The site addressed here on Hfq, an RNA chaperone from a Deltaproteobacteria bacterium, mixes acidic and basic side chains across helix, strand and loop. An antibody Fv must cover this surface while compensating polar groups for the water it displaces.

Target sequence: MERAKINVQDQVLNVSRKERVLVEIQLMGGEKIRGHIQSFDEYCIWLKQEDGKETMVYKHALISLTPQTPILLSKKELSKEGQ

Starting Fv: VH: DVQLQESGPSLVKPSQTLSLTCSVTGDIDDLGAVSWIRKFPGNRLEYMGFVNRSGSPYYNPSLKSRISITRDTSKNQYYLDLNSVTTEDTATYYCANSDLEYWGQGTLVTVSA VL: DIVLTQSPATLSVTPGNSVSLSCRASQSVSSYLHWYQQKSHESPRLLIKYASTLASGIPSRFSGSGSGTDFTLSINSVETEDFGMYFCQQSHLEPRTFGGGTKLEIK

Folding the sequences together gives this model.
């Protein structure tokens, strides 16, 4: 049985959004910002920072994204459209 | 879709701990962090907090010293404990998914001597 | 906490007429404002998410508008099943908060 194709980036982003996990993003140039993922598409992440400020982060400009509490990835997160 | 259902005692005495269970069925991918919300007599709604599947909670500061939200993912059950209740905690208690789209039917809890 | 003030507290309408319900936030909630209907003995039902997006299965006579602090729920040509309570809810900052509600009743 073939496995569903897994996109780790989309898994991490979608699970972090649904589980309401604070993430830390390290940008090229060394700046770090923290917030909650509101939405994302192929190119961008829409991040709401802890003070309520919202920031569009281009995926090509980030070095890392670190959930500040554990997330649990599952085989099924690619099988259903999130709402 | 996901289905949620609250269960627990309908009558609790003052100073005791109110303990409720939210049982979840259906597509867990629709669930996310499970929230607890209560509705007081007079139609005032209060968001109490959430717990996510990894066990990380958020609590409304108004309740932080009295509230605990936990889960057992193997049973798809989520638990609310509210300590030291008073008659002012009388309310209908709901659990809901992360985006508050799917709600349980609610359970009325009366706090009375 | 962000306070949501709904007005009017009660709105009487004859079926077939249109109405608008107001929700004002004590500070900006951007577009993170949602609308719920709750009828007697039922759980809240999501109508509008993110100020203007119609939730799945909700009739197109419902619509939402606004951003920042001032939001409106509109019901075009009210039907008898629309009577009940309406709540706004913000998800911009924790704790999430609800408005005090507007009762929609038959005139």
């Amino acid at each position: 049985m073939e496995r569903a194709k897994i996109n780790v980036q989309d898994q991490v982003l979608n699970v972090s959004r649904k589980e309401r996990v604070l993430v830390e993003i390290q940008l090229m140039g060394g700046e770090k910002i923290r917030g909650h993922i509101q939405s994302f598409d192929e190119y961008c992440i829409w991040l709401k920072q802890e003070d309520g400020k919202e920031t569009m982060v281009y995926k090509h400009a980030l070095i890392s994204l670190t959930p500040q509490t554990p997330i649990l990835l599952s085989k099924k997160e690619l099988s259903k459209e999130g709402q | 879709d996901v289905q949620l259902q609250e269960s627990g005692p309908s009558l609790v005495k003052p100073s005791q701990t109110l303990s409720l269970t939210c049982s979840v069925t259906g597509d867990i991918d629709d669930l996310g962090a499970v929230s607890w919300i209560r509705k007081f007599p007079g139609n005032r709604l209060e968001y109490m907090g959430f717990v996510n599947r990894s066990g990380s909670p958020y609590y409304n500061p108004s309740l932080k010293s009295r509230i605990s939200i936990t889960r057992d993912t193997s049973k798809n059950q989520y638990y609310l404990d509210l300590n030291s209740v008073t008659t002012e905690d009388t309310a209908t208690y709901y659990c809901a998914n992360s985006d508050l789209e799917y709600w349980g039917q609610g359970t009325l809890v009366t706090v009375s001597a | 906490d962000i306070v949501l003030t709904q007005s009017p507290a009660t709105l009487s309408v004859t079926p077939g007429n249109s109405v608008s319900l107001s929700c004002r936030a004590s500070q900006s909630v951007s577009s993170y404002l949602h609308w719920y209907q709750q009828k007697s003995h039922e759980s809240p039902r999501l109508l509008i998410k993110y100020a203007s997006t119609l939730a799945s299965g909700i009739p197109s006579r419902f619509s939402g508008s606004g951003s920042g602090t001032d939001f409106t729920l509109s019901i075009n040509s009210v039907e008898t099943e629309d009577f009940g309570m309406y709540f706004c809810q913000q998800s911009h900052l924790e704790p999430r908060t609800f408005g005090g509600g507007t009762k929609l009743e038959i005139k």

All structures and changes in binding described below come from computation, and none has been measured. Binder residues are marked HC (heavy chain) or LC (light chain) and numbered sequentially along each chain; unmarked residues belong to Hfq. Each mutant is built on, and compared with, the best design so far, called the working design.

## Mutant 1: HC 54, LC 92

With alanine in place of HC Ser54 and leucine in place of LC His92, predicted affinity falls. The alanine still touches Pro70 but lacks the hydroxyl that bonded to its backbone. The leucine keeps a backbone hydrogen bond to Lys48 and packs there instead of on Gly52. The lost bond may matter, but neither mutation is isolated.

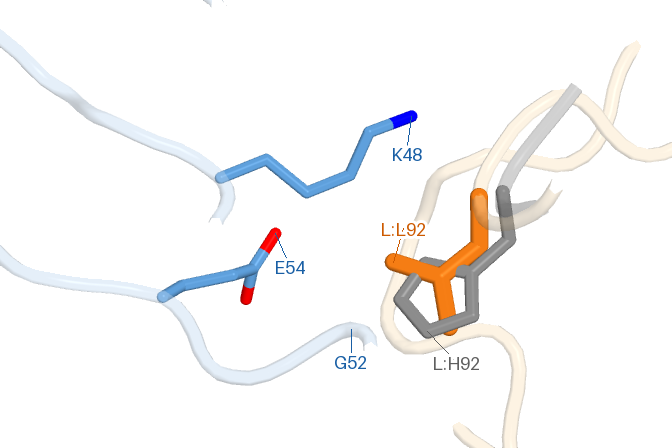
Leucine (orange) in place of LC His92 (gray), with Hfq Lys48, Gly52 and Glu54 in blue. In every panel, a dashed line is a polar contact in that particular model; the description keeps to bonds found in a majority of the models.

## Mutant 2: HC 32, HC 54

Lysine in place of HC Gly32, with leucine in place of HC Ser54, brings a large predicted loss. The glycine lay just within reach of Lys18 and Glu19, and the serine against Pro70. Larger residues could crowd either spot, though the complex is too uncertain to show this.

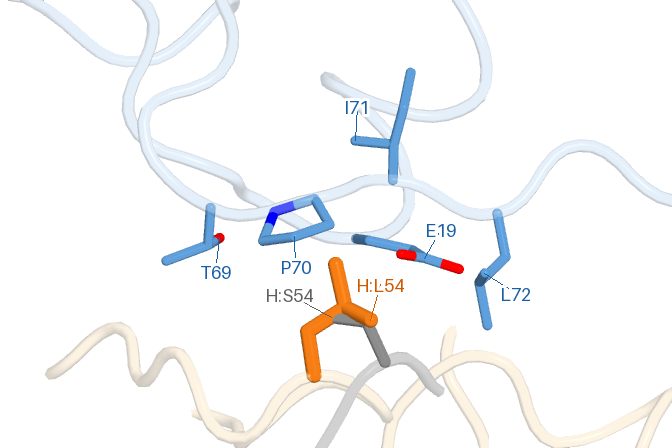
Leucine in place of HC Ser54, near Hfq Glu19, Pro70 and Leu72.

## Mutant 3: HC 53, LC 91

Leucine in place of HC Arg53 and aspartate in place of LC Ser91 are together predicted to diminish binding greatly. The original residues bonded through their backbones to Glu19 and Lys48, respectively, and the mutant has no reliable binding geometry. Removing a positive charge beside Glu19 is one possible cause.

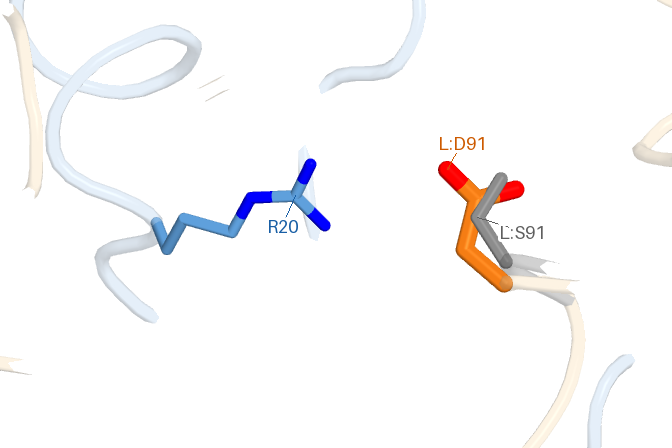
Aspartate in place of LC Ser91, overlaid on the working design's pose near Hfq Arg20.

## Mutant 4: HC 27, LC 91

For asparagine in place of HC Asp27 and tyrosine in place of LC Ser91, the predicted effect is strongly negative. The Fv can no longer be placed with confidence. Since HC Asp27 had no stable contact, suspicion falls on LC 91, although that position is not changed alone.

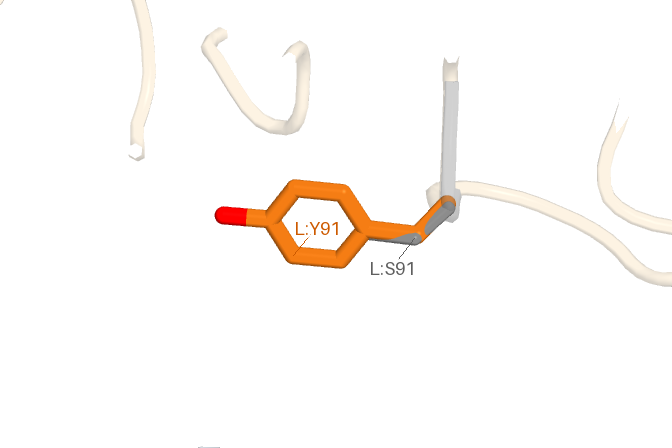
Tyrosine in place of LC Ser91, overlaid on the working design's pose.

## Mutant 5: HC 50

Tyrosine in place of HC Phe50 leaves predicted affinity essentially unchanged. Either ring rests against Arg20, and the added hydroxyl finds no partner on Hfq. Phenylalanine stays.

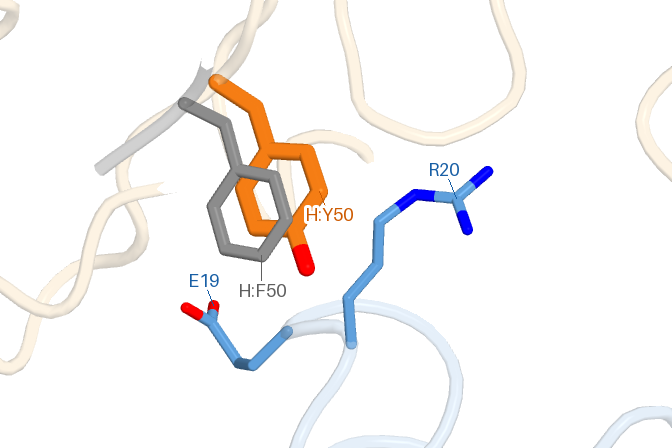
Tyrosine in place of HC Phe50, beside Hfq Glu19 and Arg20.

## Mutant 6: HC 29

With alanine in place of HC Asp29, the Fv is predicted to bind far worse. The aspartate touched Lys76 and made a backbone hydrogen bond to Lys18; the mutant yields no dependable complex. Alanine could form the same backbone bond, so the carboxylate probably matters, perhaps by attracting the lysines or shaping its own loop.

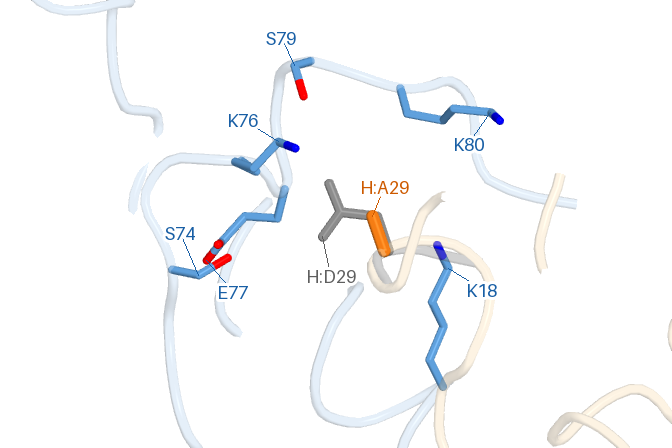
Alanine in place of HC Asp29, overlaid on the working design's pose near Hfq Lys18, Lys76 and Lys80.

## Mutant 7: HC 32

When lysine in place of HC Gly32 is the only mutation, predicted affinity falls steeply. Its contacts cannot be assigned, but a long side chain may fit poorly where glycine only grazed Lys18 and Glu19. This mutation could by itself account for mutant 2.

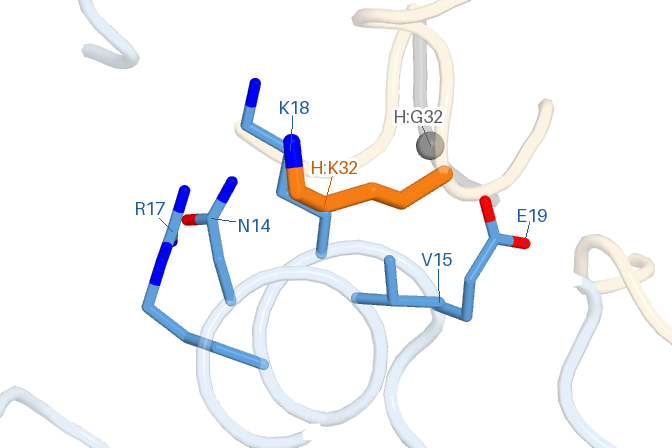
Lysine in place of HC Gly32, overlaid on the working design's pose near Hfq Arg17, Lys18 and Glu19.

## Mutant 8: HC 56, LC 30

Valine in place of HC Ser56 and tyrosine in place of LC Ser30 give a large predicted loss. The first serine lightly brushed Thr69, while the second hydrogen-bonded to Glu54. A bulky ring may disrupt that bond, but without a trustworthy structure the cause remains open.

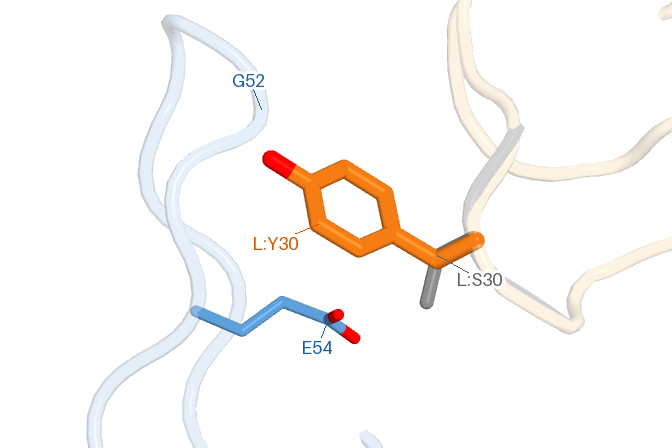
Tyrosine in place of LC Ser30, overlaid on the working design's pose near Hfq Gly52 and Glu54.

## Mutant 9: LC 92, LC 96

Leucine in place of LC His92, with tryptophan in place of LC Arg96, is predicted to boost binding. The arginine held a positive charge close to Arg20, whereas tryptophan packs against it, offering an aromatic face suited to a cation. The leucine keeps its backbone bond and touches both Lys48 and Gly52.

Elsewhere, LC Tyr32 gains contact with Lys48 and LC Leu93 with Asp51, while HC Asp99 loses its salt bridge to Arg17 and LC Tyr32 its hydrogen bond to Trp46. Relief of repulsion is a plausible explanation, though the mutations are not separated. Both enter the working design, until now the starting Fv.

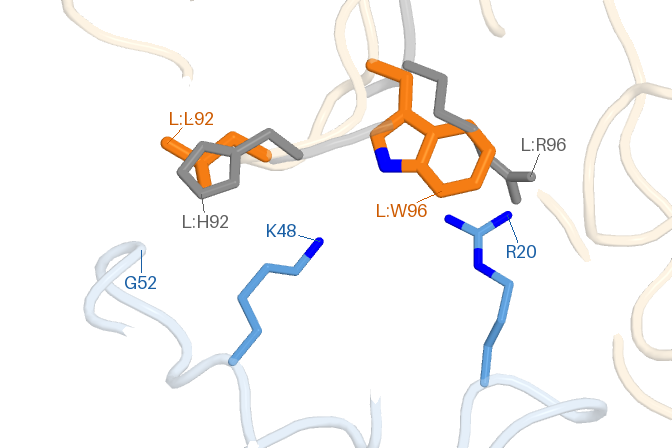
Leucine and tryptophan in place of LC His92 and LC Arg96, with Hfq Arg20, Lys48 and Gly52.

## Mutant 10: LC 93

Methionine in place of LC Leu93 has a negative predicted effect. Both side chains lie against Asp51, so the contacts do not explain the difference.

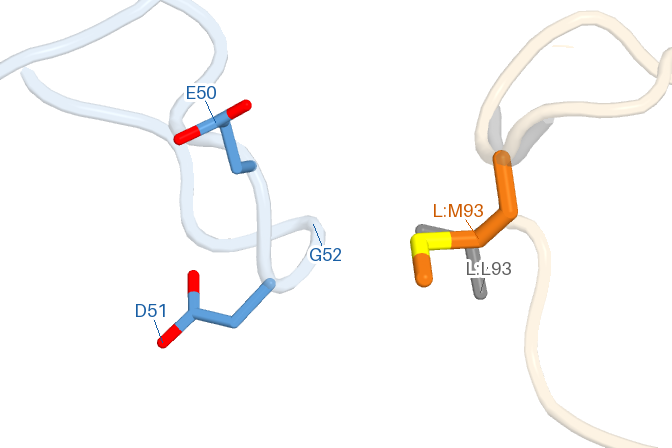
Methionine in place of LC Leu93, beside Hfq Glu50, Asp51 and Gly52.

## Mutant 11: LC 30

With asparagine in place of LC Ser30, predicted affinity rises. The hydrogen bond to Glu54 persists, and another appears between HC Ser35 and Arg20. The longer amide may reach the carboxylate more comfortably, letting the Fv settle differently. The asparagine is carried forward.

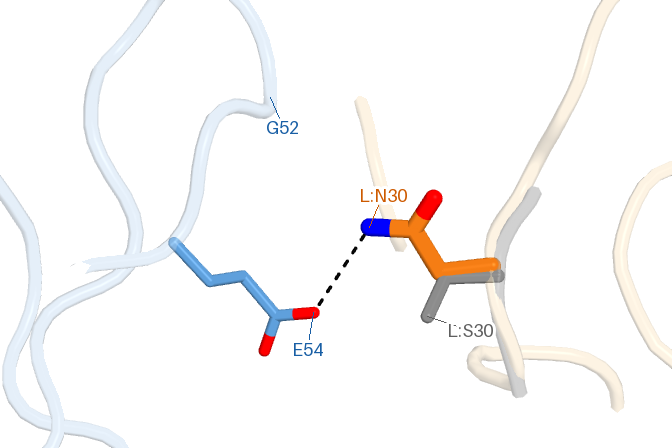
Asparagine in place of LC Ser30, beside Hfq Gly52 and Glu54.

## Mutant 12: HC 56, LC 96

A mutant with glycine in place of HC Ser56 and leucine in place of LC Trp96 is predicted to bind worse. Glycine gives up the packing that serine now makes on Thr69, and leucine scarcely reaches Arg20. Both remove contact, and either could be responsible.

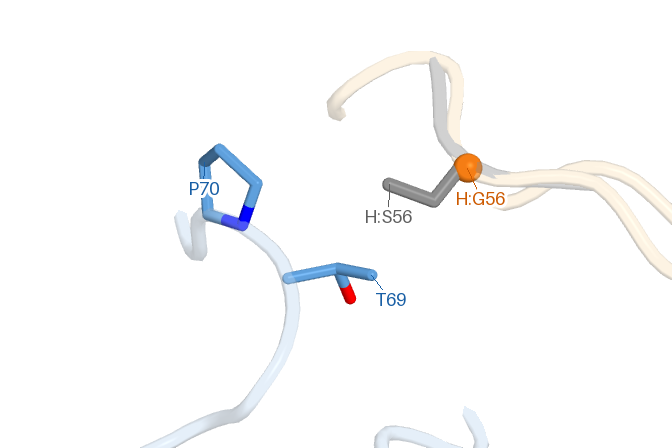
Glycine in place of HC Ser56, near Hfq Thr69 and Pro70.

## Mutant 13: HC 52, HC 54

Glutamine in place of HC Asn52 and alanine in place of HC Ser54 produce a predicted gain. Longer by one methylene, glutamine keeps the hydrogen bond to the Glu19 backbone and adds others to the Arg20 backbone and to Thr69. Alanine loses the bond to Pro70 but still packs there and on Leu72.

LC Asn30 also gains a bond to the Gly52 backbone, while HC Ala33 and HC Ser35 lose contacts with Arg20. The glutamine's network may outweigh these losses, although its share is not isolated. Both mutations are kept.

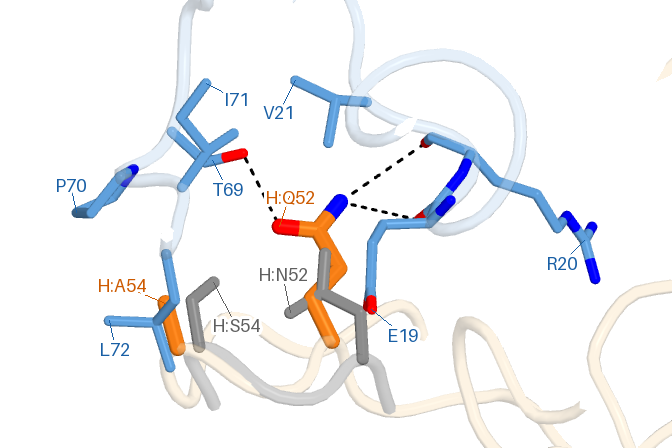
Glutamine and alanine in place of HC Asn52 and HC Ser54, with Hfq Glu19, Arg20, Thr69 and Pro70.

## Mutant 14: HC 32, HC 56

Arginine in place of HC Gly32, with alanine in place of HC Ser56, is predicted to diminish binding. Arginine packs against Lys18, alanine retains contact with Thr69, and HC Ser98 gains packing on Arg20. However, HC Gln52 loses its bond to the Glu19 backbone, suggesting that bulk at HC 32 disturbs the neighboring fit.

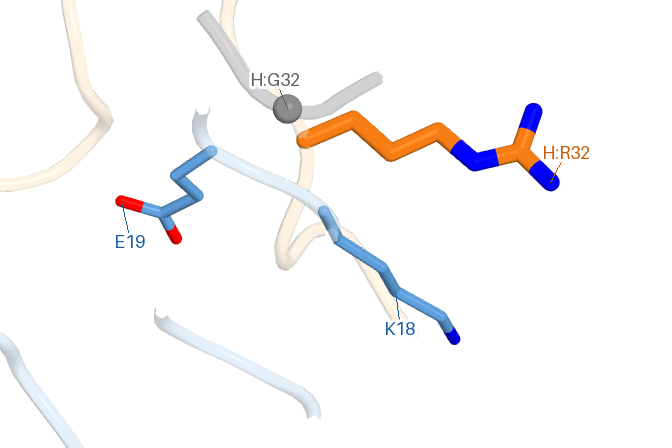
Arginine in place of HC Gly32, beside Hfq Lys18 and Glu19.

## Mutant 15: HC 29, LC 96

With serine in place of HC Asp29 and glutamate in place of LC Trp96, predicted affinity falls sharply. The replaced residues contacted Lys18 and Arg20, respectively, and no well-defined complex emerges without them. Glutamate might pair with Arg20, but it sacrifices the ring, and mutant 6 suggests that losing the aspartate could suffice.

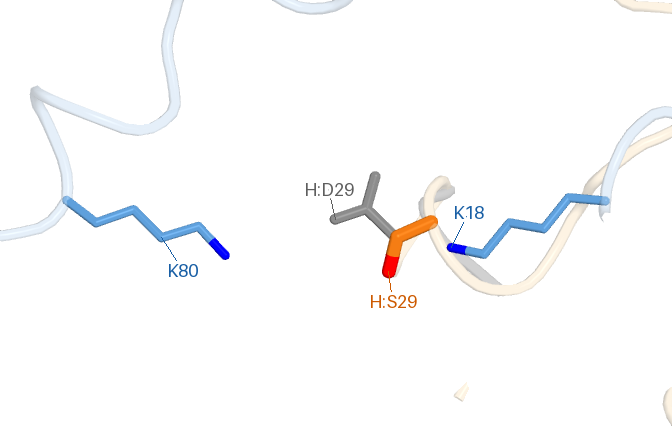
Serine in place of HC Asp29, overlaid on the working design's pose near Hfq Lys18 and Lys80.

## What the predictions favor

Mutant 13 is the best design overall and is predicted to bind far better than the start. It carries HC Gln52, HC Ala54, LC Asn30, LC Leu92 and LC Trp96, and its interface is modelled with confidence.

Final Fv: VH: DVQLQESGPSLVKPSQTLSLTCSVTGDIDDLGAVSWIRKFPGNRLEYMGFVQRAGSPYYNPSLKSRISITRDTSKNQYYLDLNSVTTEDTATYYCANSDLEYWGQGTLVTVSA VL: DIVLTQSPATLSVTPGNSVSLSCRASQSVNSYLHWYQQKSHESPRLLIKYASTLASGIPSRFSGSGSGTDFTLSINSVETEDFGMYFCQQSLLEPWTFGGGTKLEIK

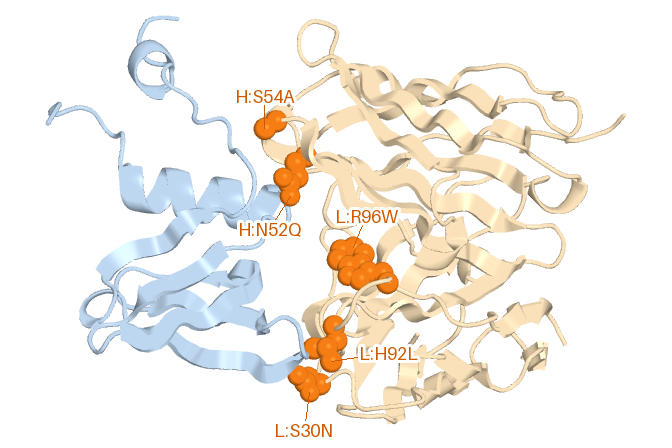
The final complex, with Hfq pale blue, the Fv pale orange and the mutated side chains as orange spheres.

The predictions favor surrounding Arg20 with aromatic and acidic partners: LC Trp96, phenylalanine or tyrosine at HC 50, a hydrogen bond from HC Tyr47 and a salt bridge from LC Glu94. Backbone hydrogen bonds hold Lys18 and Glu19 through HC 29, 33 and 53, and Lys48 through LC 91 and 92. Amides suit HC 52, which links the Glu19 and Arg20 backbone to Thr69, and LC 30, which joins LC Tyr32 at Glu54. Alanine at HC 54 and leucines at LC 92 and 93 supply nonpolar packing.

The predictions argue against long basic side chains at HC 32 and against removing the aspartate at HC 29. On the weaker evidence of paired mutations, they also disfavor a positive charge or loss of the ring at LC 96, a bulky ring at LC 30, and replacement of LC Ser91.